# Side-chain swaps in a nanobody against an AIG2-like protein

Target, an AIG2-like family protein from Bacillota: MNKTKIFVYGTLMKDFHNYNKYLKDKVTSIETGYIYGKLYHLYEHDCPAVIDGNDKVYGEIIEFFDDIFQNTLNKLDNFEKYFFGMDYVIYEREYVDVYYSNSTSEKLSFYKLINLDILEREHTKYIDSGNWKAFFNNNY

Starting nanobody, numbered sequentially along its chain: QVQLVESGGALVQPGGSLRLSCAASGFTVSGSFVRWYRQAPGKEREWVAGMNDFVGTISYEDSVKGRFTISRDDARNTVYLQMNSLKPEDTAVYYCNVLIGKEYWGQGTQVTVSS

Predicted structure:
Amino acid sequence: MNKTKIFVYGTLMKDFHNYNKYLKDKVTSIETGYIYGKLYHLYEHDCPAVIDGNDKVYGEIIEFFDDIFQNTLNKLDNFEKYFFGMDYVIYEREYVDVYYSNSTSEKLSFYKLINLDILEREHTKYIDSGNWKAFFNNNY
Amino acid sequence: QVQLVESGGALVQPGGSLRLSCAASGFTVSGSFVRWYRQAPGKEREWVAGMNDFVGTISYEDSVKGRFTISRDDARNTVYLQMNSLKPEDTAVYYCNVLIGKEYWGQGTQVTVSS
């Protein structure tokens, strides 16, 4: 079994529904960290999105077991497409520099919004704090 | 085949109440993400409310918060929008919508708030 790491900033973070559904039983470590980007909440989809930018966006670095016939990473990729109900790719998994609290960094994958039209045509909120978990908990 | 049929639109006086229904077929509203939108004459369609069973959330646009309530009846496979304290600016065609691989829309129901 191979270990895979991803950076997550939304509903795949620890104790959220999608973490419990896809990751909880496979996780070997969770650390906090951040990336540079720009964070939004998508009210019409109840989830966050990150685009390119210079803000700190806080999240979790999740390490988990994955192997070829469980193919957890592939299931996550399909979930990102299907769960948000679009016939076309809204998010794509890309590599980004992820910074740990000890000032070290690692290039890991994360899900980036590529359909930028959503930010123009839908009800969204810019989250200048970069902290989606705090936003979600304050609005729950 | 996914279908959404809105009903319950009417002419009401300011301050009145109205309940819209969105009858669903071809999928189960329990466990889905159903939303309400509206479109006023000469304006773009805007989001009003959402009931997201994937995340377990219900959300409202700020201008309707406290006045509108989204709910459902699983036995009838129907989602409702209860609209209270109606104002002239709530005049619009109201649509329900679901995300299942793509967006599906109903044909809409007209709400007119006028004295």
């Amino acid at each position: 079994m191979n270990k895979t790491k991803i950076f997550v900033y939304g509903t795949l973070m620890k104790d959220f529904h999608n973490y419990n559904k896809y990751l909880k039983d496979k996780v070997t470590s969770i650390e906090t960290g951040y990336i540079y980007g720009k964070l939004y909440h998508l009210y019409e989809h109840d989830c966050p999105a990150v685009i390119d930018g210079n803000d700190k966006v806080y999240g979790e670095i999740i390490e988990f077991f994955d192997d070829i016939f469980q193919n957890t990473l592939n299931k996550l990729d399909n979930f990102e497409k299907y769960f948000f109900g679009m016939d076309y790719v809204i998010y794509e998994r890309e590599y980004v520099d992820v910074y740990y609290s000890n000032s070290t960094s690692e290039k890991l994958s994360f899900y980036k919004l590529i359909n930028l039209d959503i930010l123009e045509r839908e009800h969204t909120k810019y989250i200048d704090s970069g902290n989606w978990k705090a936003f979600f908990n304050n609005n729950y | 085949q996914v279908q959404l049929v809105e009903s319950g639109g009417a002419l009401v006086q300011p301050g009145g109440s109205l309940r819209l229904s969105c009858a669903a077929s071809g999928f189960t509203v329990s466990g889905s993400f159903v939303r309400w939108y509206r479109q006023a004459p000469g304006k773009e369609r805007e989001w009003v409310a959402g009931m997201n069973d994937f995340v377990g959330t219900i959300s409202y646009e700020d201008s309707v918060k406290g006045r509108f309530t989204i709910s459902r009846d699983d036995a009838r496979n129907t989602v409702y929008l209860q609209m209270n304290s109606l104002k002239p600016e709530d005049t619009a065609v109201y649509y329900c919508n679901v995300l299942i691989g793509k967006e599906y829309w109903g044909q809409g129901t007209q709400v007119t708030v006028s004295s």

The site centred on the target's Tyr43 to Asp46 stretch, with His17, Phe83, His123, Phe136 and Tyr140 around it. The nanobody met it through CDR1, CDR2 and framework residues Tyr37 and Trp47. All structures and binding outcomes here were computed, not measured. Each trial was compared with the parent, the best design up to that point. Swapped residues are always the nanobody's.

## Around the target's Glu44 and His45

The first trial paired Arg35 to His with Asn52 to Lys. Arg35 had hydrogen-bonded to the backbone of the target's Glu44, while Asn52 grazed His45 and Asp46. Predicted binding was weaker, and no reliable pose emerged. The shorter histidine may not have reached that backbone, though either swap could have been responsible.

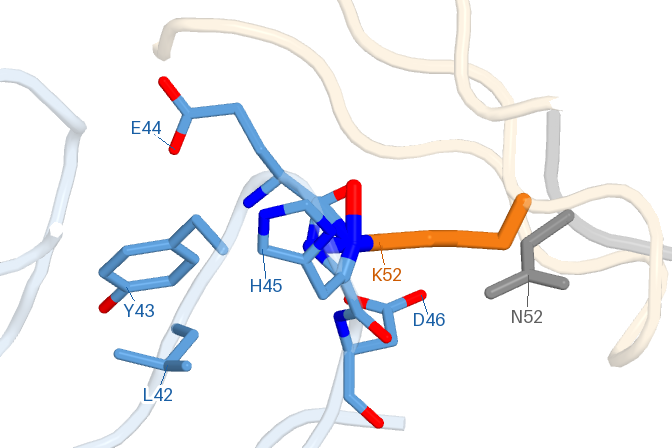
Asn52 to Lys beside the target's Leu42 to Asp46, with the old side chain gray, the new one orange and target residues blue. Here and below, any dashes link polar atoms that lie close in one sampled model; some don't hold up in repeat predictions, and the text doesn't count them.

Next came Leu99 to Glu, in CDR3, where leucine had lightly touched the target's His45 and Met86. This was expected to reduce affinity. The complex could not be placed with confidence, perhaps because a carboxylate is costly to bury near methionine.

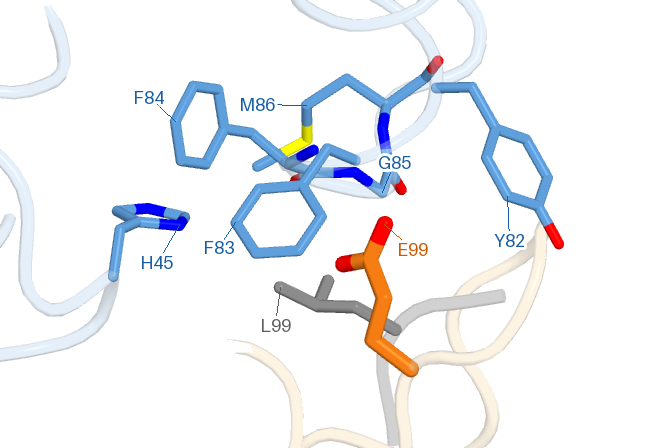
Leu99 to Glu, laid onto the parent's pose, near the target's His45 and Tyr82 to Met86.

Asn52 to Lys was then tried alone, at the edge of the target's His45 and Asp46. It was predicted to impair binding and left the pose uncertain. A nearby aspartate might seem to invite lysine, but the long chain probably fitted worse than a compact amide.

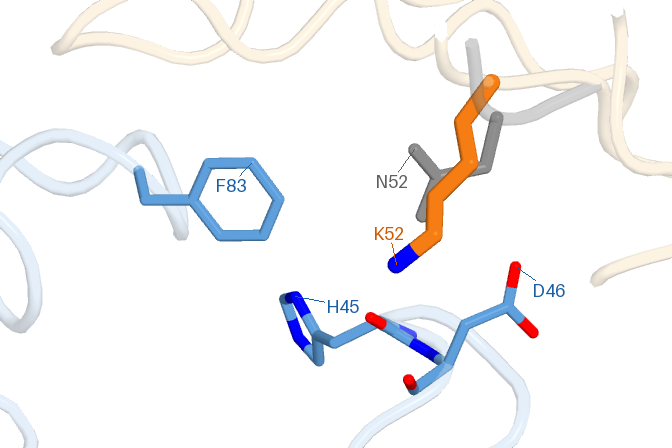
Asn52 to Lys, laid onto the parent's pose, near the target's His45, Asp46 and Phe83.

Phe33 to Trp was combined with Ser59 to Ala. Phe33 had rested against the target's Glu44 and His45, and Ser59 had brushed Tyr43 and Asp46. The variant was predicted to bind more weakly, with no dependable pose. Crowding by the indole and loss of the serine hydroxyl were both plausible causes.

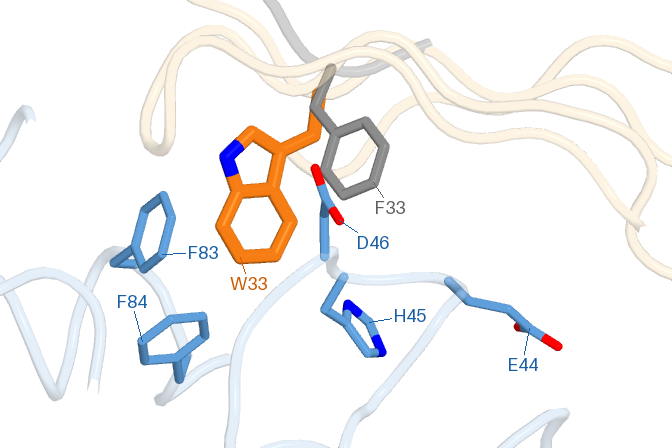
Phe33 to Trp beside the target's Glu44 to Asp46, Phe83 and Phe84.

## CDR2, CDR3 and the target's Tyr82 to Met86

One trial made three swaps: Phe54 to Leu, Leu99 to Phe and Gly101 to Leu. Phe54 had lain against the target's Phe83 and hydrogen-bonded through its backbone to His17. Leu99 had skimmed His45 and Met86, and Gly101 had skimmed Tyr82 and Met86. Predicted binding was essentially unchanged, so the parent stayed. In a shifted pose, Leu54 met His17, Phe99 packed against Tyr82, Phe83 and Phe84, and Leu101 found no stable partner. The new aromatic packing may only have offset what was lost.

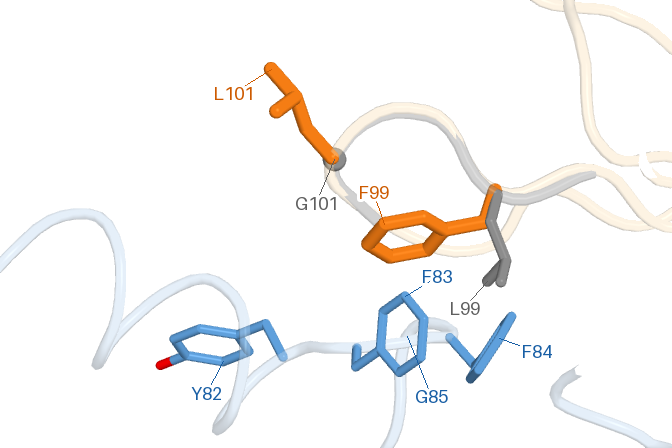
Leu99 to Phe and Gly101 to Leu near the target's Tyr82 to Gly85, with the parent laid onto the new pose.

Ile58 to Thr came with Ile100 to Asn. Ile58 had made no lasting contact, and Ile100 had only grazed the target's Tyr82. The pair was expected to enhance affinity, and both swaps were carried forward. Thr58 now brushed Tyr140 and Asn100 brushed Phe84, against which the nanobody's Leu99 also settled. Polar groups may have suited these peripheral positions, but such light contacts explained little.

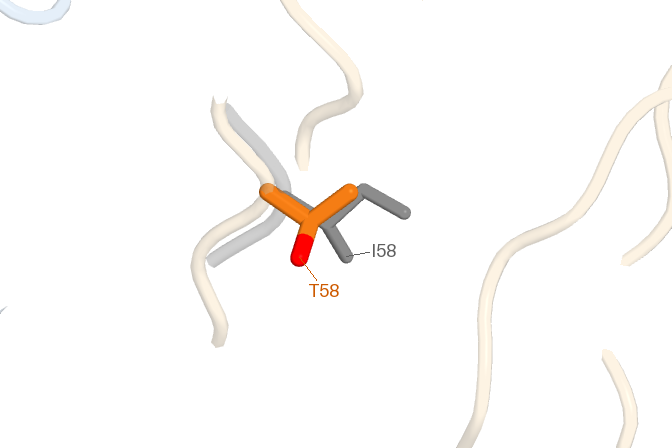
Ile58 to Thr, with no target residue close enough to be drawn.

The following trial combined Phe33 to Tyr, Phe54 to Ile and Gly101 to Arg. Both rings had packed against the target's Phe84, with Phe33 also on Glu44 and His45 and the Phe54 backbone bonded to His17. Gly101 had lightly met Phe84 and Gly85. Predicted binding was far weaker, and the pose was unresolved. An added hydroxyl, a branched chain or a bulky cation could each have disturbed the fit.

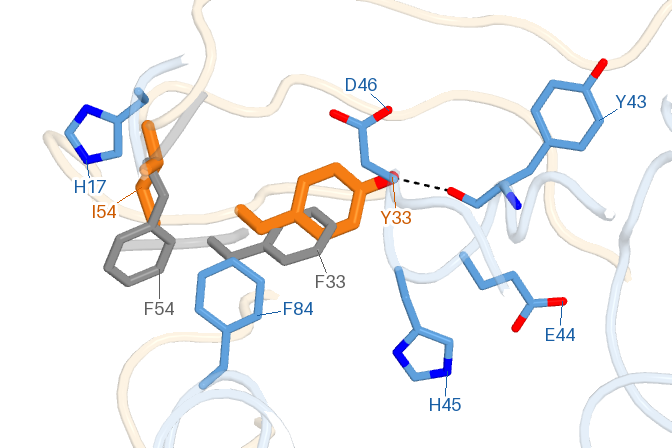
Phe33 to Tyr and Phe54 to Ile among the target's His17, Tyr43 to Asp46 and Phe84.

Phe33 to Leu, Val55 to Arg and Asn100 to Ala were tried together. Phe33 had contacted the target's Glu44, His45 and Phe84, Val55 had leaned on Phe136, and Asn100 had grazed Phe84. The set was predicted to diminish binding sharply and gave no trustworthy pose. Arginine in a small hydrophobic residue's place was one suspect, though it was never tested alone.

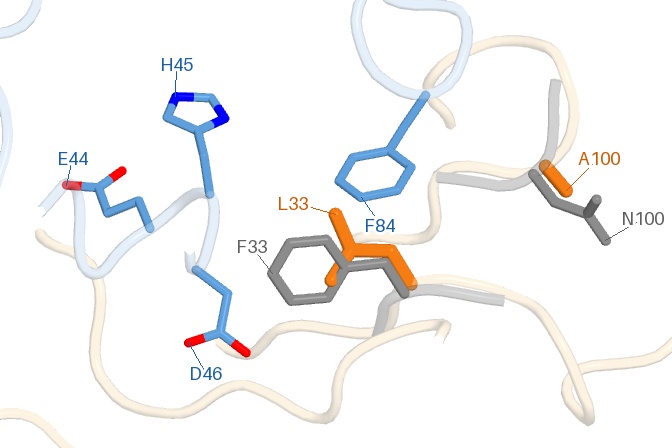
Phe33 to Leu and Asn100 to Ala, laid onto the parent's pose, near the target's Glu44 to Asp46 and Phe84.

## The target's Glu44 backbone and Met86

Arg35 to Thr replaced the side chain that hydrogen-bonded to the backbone of the target's Glu44. This single swap was expected to reduce affinity greatly. No convincing pose remained. Threonine, like histidine, probably lacked the reach for that bond, and it also gave up a positive charge near an acidic stretch.

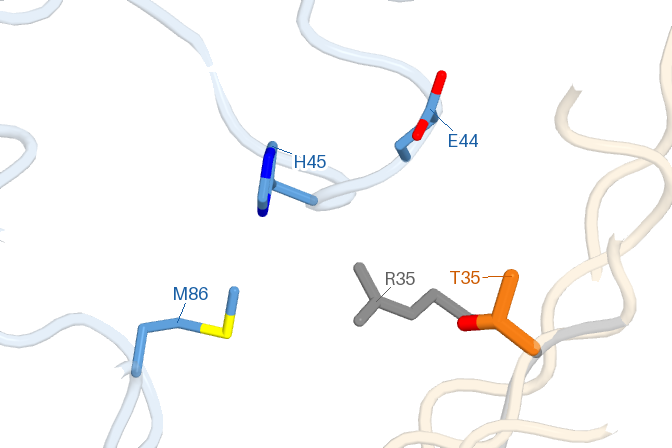
Arg35 to Thr, laid onto the parent's pose, near the target's Glu44, His45 and Met86.

Glu103 to Leu changed a CDR3 residue that had packed against the target's Met86. It was predicted to impair binding, and the placement became unreliable. Although leucine often suits methionine, this position may have needed a polar tip.

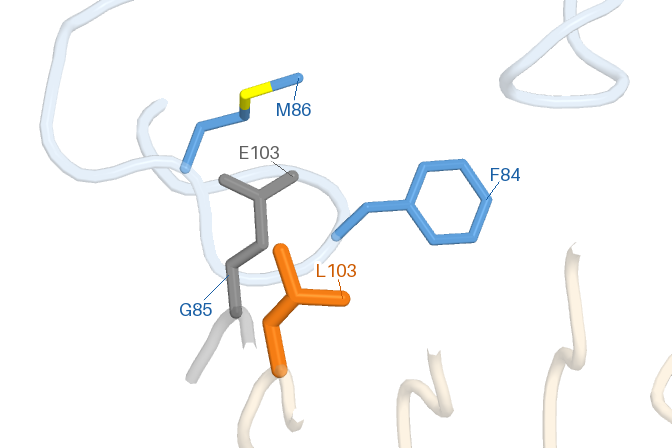
Glu103 to Leu beside the target's Phe84, Gly85 and Met86.

## CDR2 and the target's aromatic residues

Phe54 to Gln replaced a residue that had packed on the target's Phe84 and bonded through its backbone to His17. It was predicted to boost binding greatly and became the parent. Gln54 kept the Phe84 contact but not the hydrogen bond. Meanwhile, the nanobody's Phe33 gained packing with Asp46, Asn52 with Phe84, and Val55 with His17. In this background, the flexible side chain may have let its neighbours settle closer.

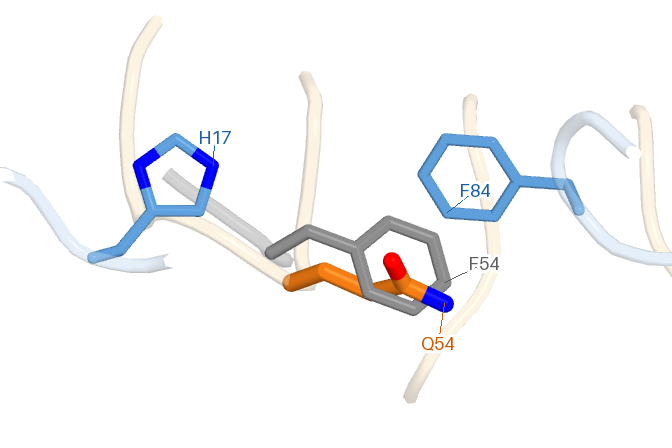
Phe54 to Gln near the target's His17 and Phe84.

Ser30 to Lys, Gln54 to Phe and Lys102 to Thr followed. Ser30 had no steady partner, Gln54 lay against the target's Phe84, and Lys102 just reached Met86. Predicted binding was weaker. Phe54 still met Phe84, while Lys30 and Thr102 held no stable contacts. The nanobody's Asn52 lost Phe84, Val55 lost His17 and Phe33 lost Phe83, suggesting that the restored ring undid the closer seating.

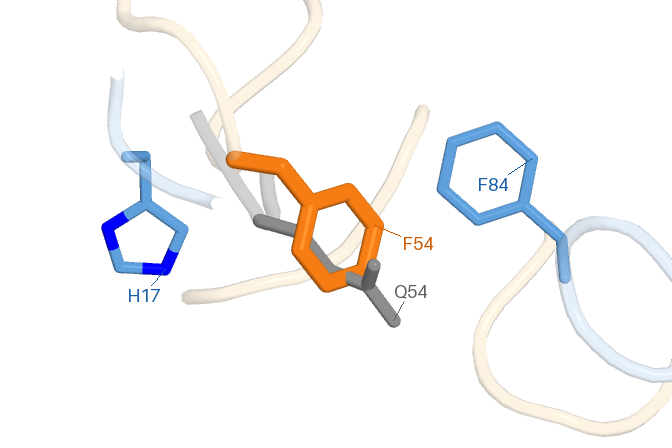
Gln54 to Phe near the target's His17 and Phe84.

Another trial introduced Thr58 to Phe, Ser59 to Tyr and Lys102 to Phe. Thr58 had grazed the target's Tyr140, Ser59 had packed against it, and Lys102 had brushed Met86. This variant was predicted to bind much more weakly, without a credible pose. Adjacent large rings may have crowded Tyr140, though the swaps were not separated.

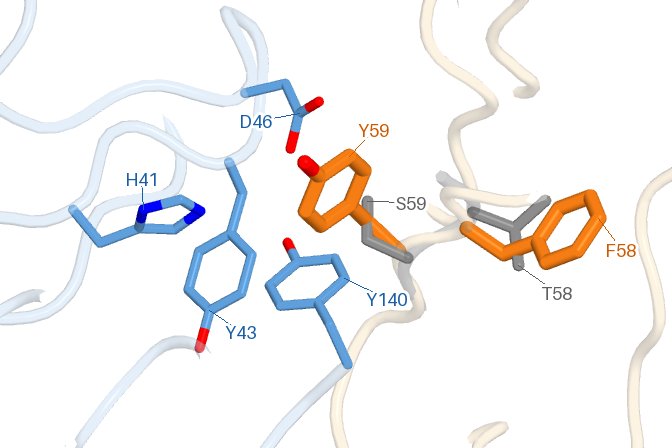
Ser59 to Tyr and Thr58 to Phe, laid onto the parent's pose, near the target's His41, Tyr43, Asp46 and Tyr140.

Phe33 to Leu was then joined with Gln54 to Phe and Lys102 to Thr. Phe33 had spanned the target's Glu44 to Asp46, Phe83 and Phe84, while Gln54 met Phe84 and Lys102 grazed Met86. The combination was predicted to improve binding, and all three swaps were kept.

Leu33 only skimmed Glu44 to Asp46, Phe54 moved onto Phe83, and Thr102 had no steady contact. The nanobody's Asn52 traded Phe84 for a hydrogen bond to the His45 backbone, Val55 exchanged His17 for Thr11, and Thr57 packed against Asp46. The other two swaps had fared worse in the earlier trial with Lys30, so the smaller Leu33 may have made room for this arrangement. Its own earlier setback, alongside Arg55 and Ala100, showed how much context mattered.

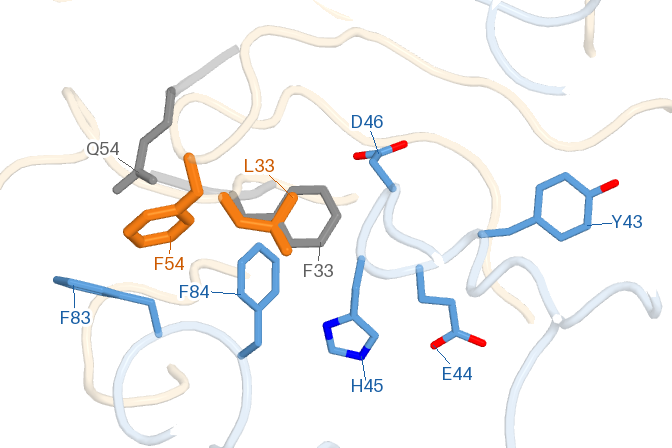
Phe33 to Leu and Gln54 to Phe near the target's Tyr43 to Asp46, Phe83 and Phe84.

Asp53 to Val was paired with Phe54 to Leu. Asp53 had lightly touched the target's His17, and Phe54 had rested on Phe83. The pair was expected to reduce affinity severely and yielded no confident placement. Leu54 had been tolerated in another combination, so losing the aspartate may have mattered, or this parent may have depended more on the ring.

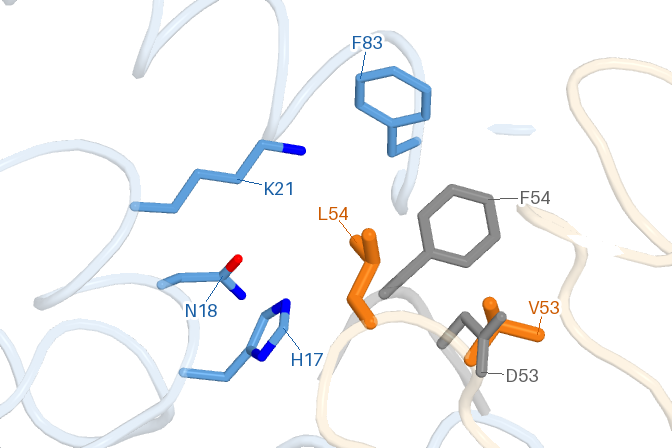
Phe54 to Leu and Asp53 to Val, laid onto the parent's pose, near the target's His17, Asn18, Lys21 and Phe83.

## The whole interface

The best design differed from the start by Phe33 to Leu, Ile58 to Thr, Ile100 to Asn and Lys102 to Thr. Its predicted binding was far stronger than the starting nanobody's, with moderate confidence in the modelled interface.

Final nanobody: QVQLVESGGALVQPGGSLRLSCAASGFTVSGSLVRWYRQAPGKEREWVAGMNDFVGTTSYEDSVKGRFTISRDDARNTVYLQMNSLKPEDTAVYYCNVLNGTEYWGQGTQVTVSS

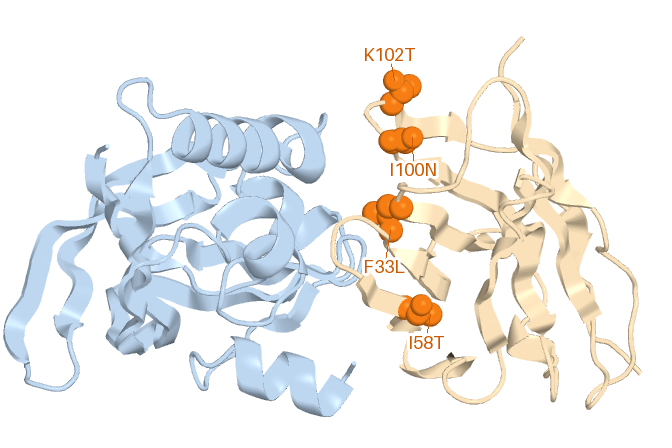
The final complex, with the target pale blue, the nanobody pale orange and side chains that differ from the start as orange spheres.

The predictions favored a hydrogen-bond network on the target's Glu44 to Asp46. The nanobody's long Arg35 reached the Glu44 backbone, Tyr37 also bonded to Glu44, and the compact, polar Asn52, Thr57 and Ser59 converged on Asp46. Hydrophobic packing surrounded this core, with Trp47 on the target's Tyr43 and His123, Val55 on Thr11, and Leu99 on Met86. At the edge, Glu103 bonded to the target's Tyr88. Position 54 did well as glutamine alongside Phe33, or as phenylalanine alongside Leu33.

The predictions argued against shortening Arg35, lysine at 52, an acid at 99 and leucine at 103. Larger side chains at 33, 55, 58 and 59 also fared poorly, although only in combinations.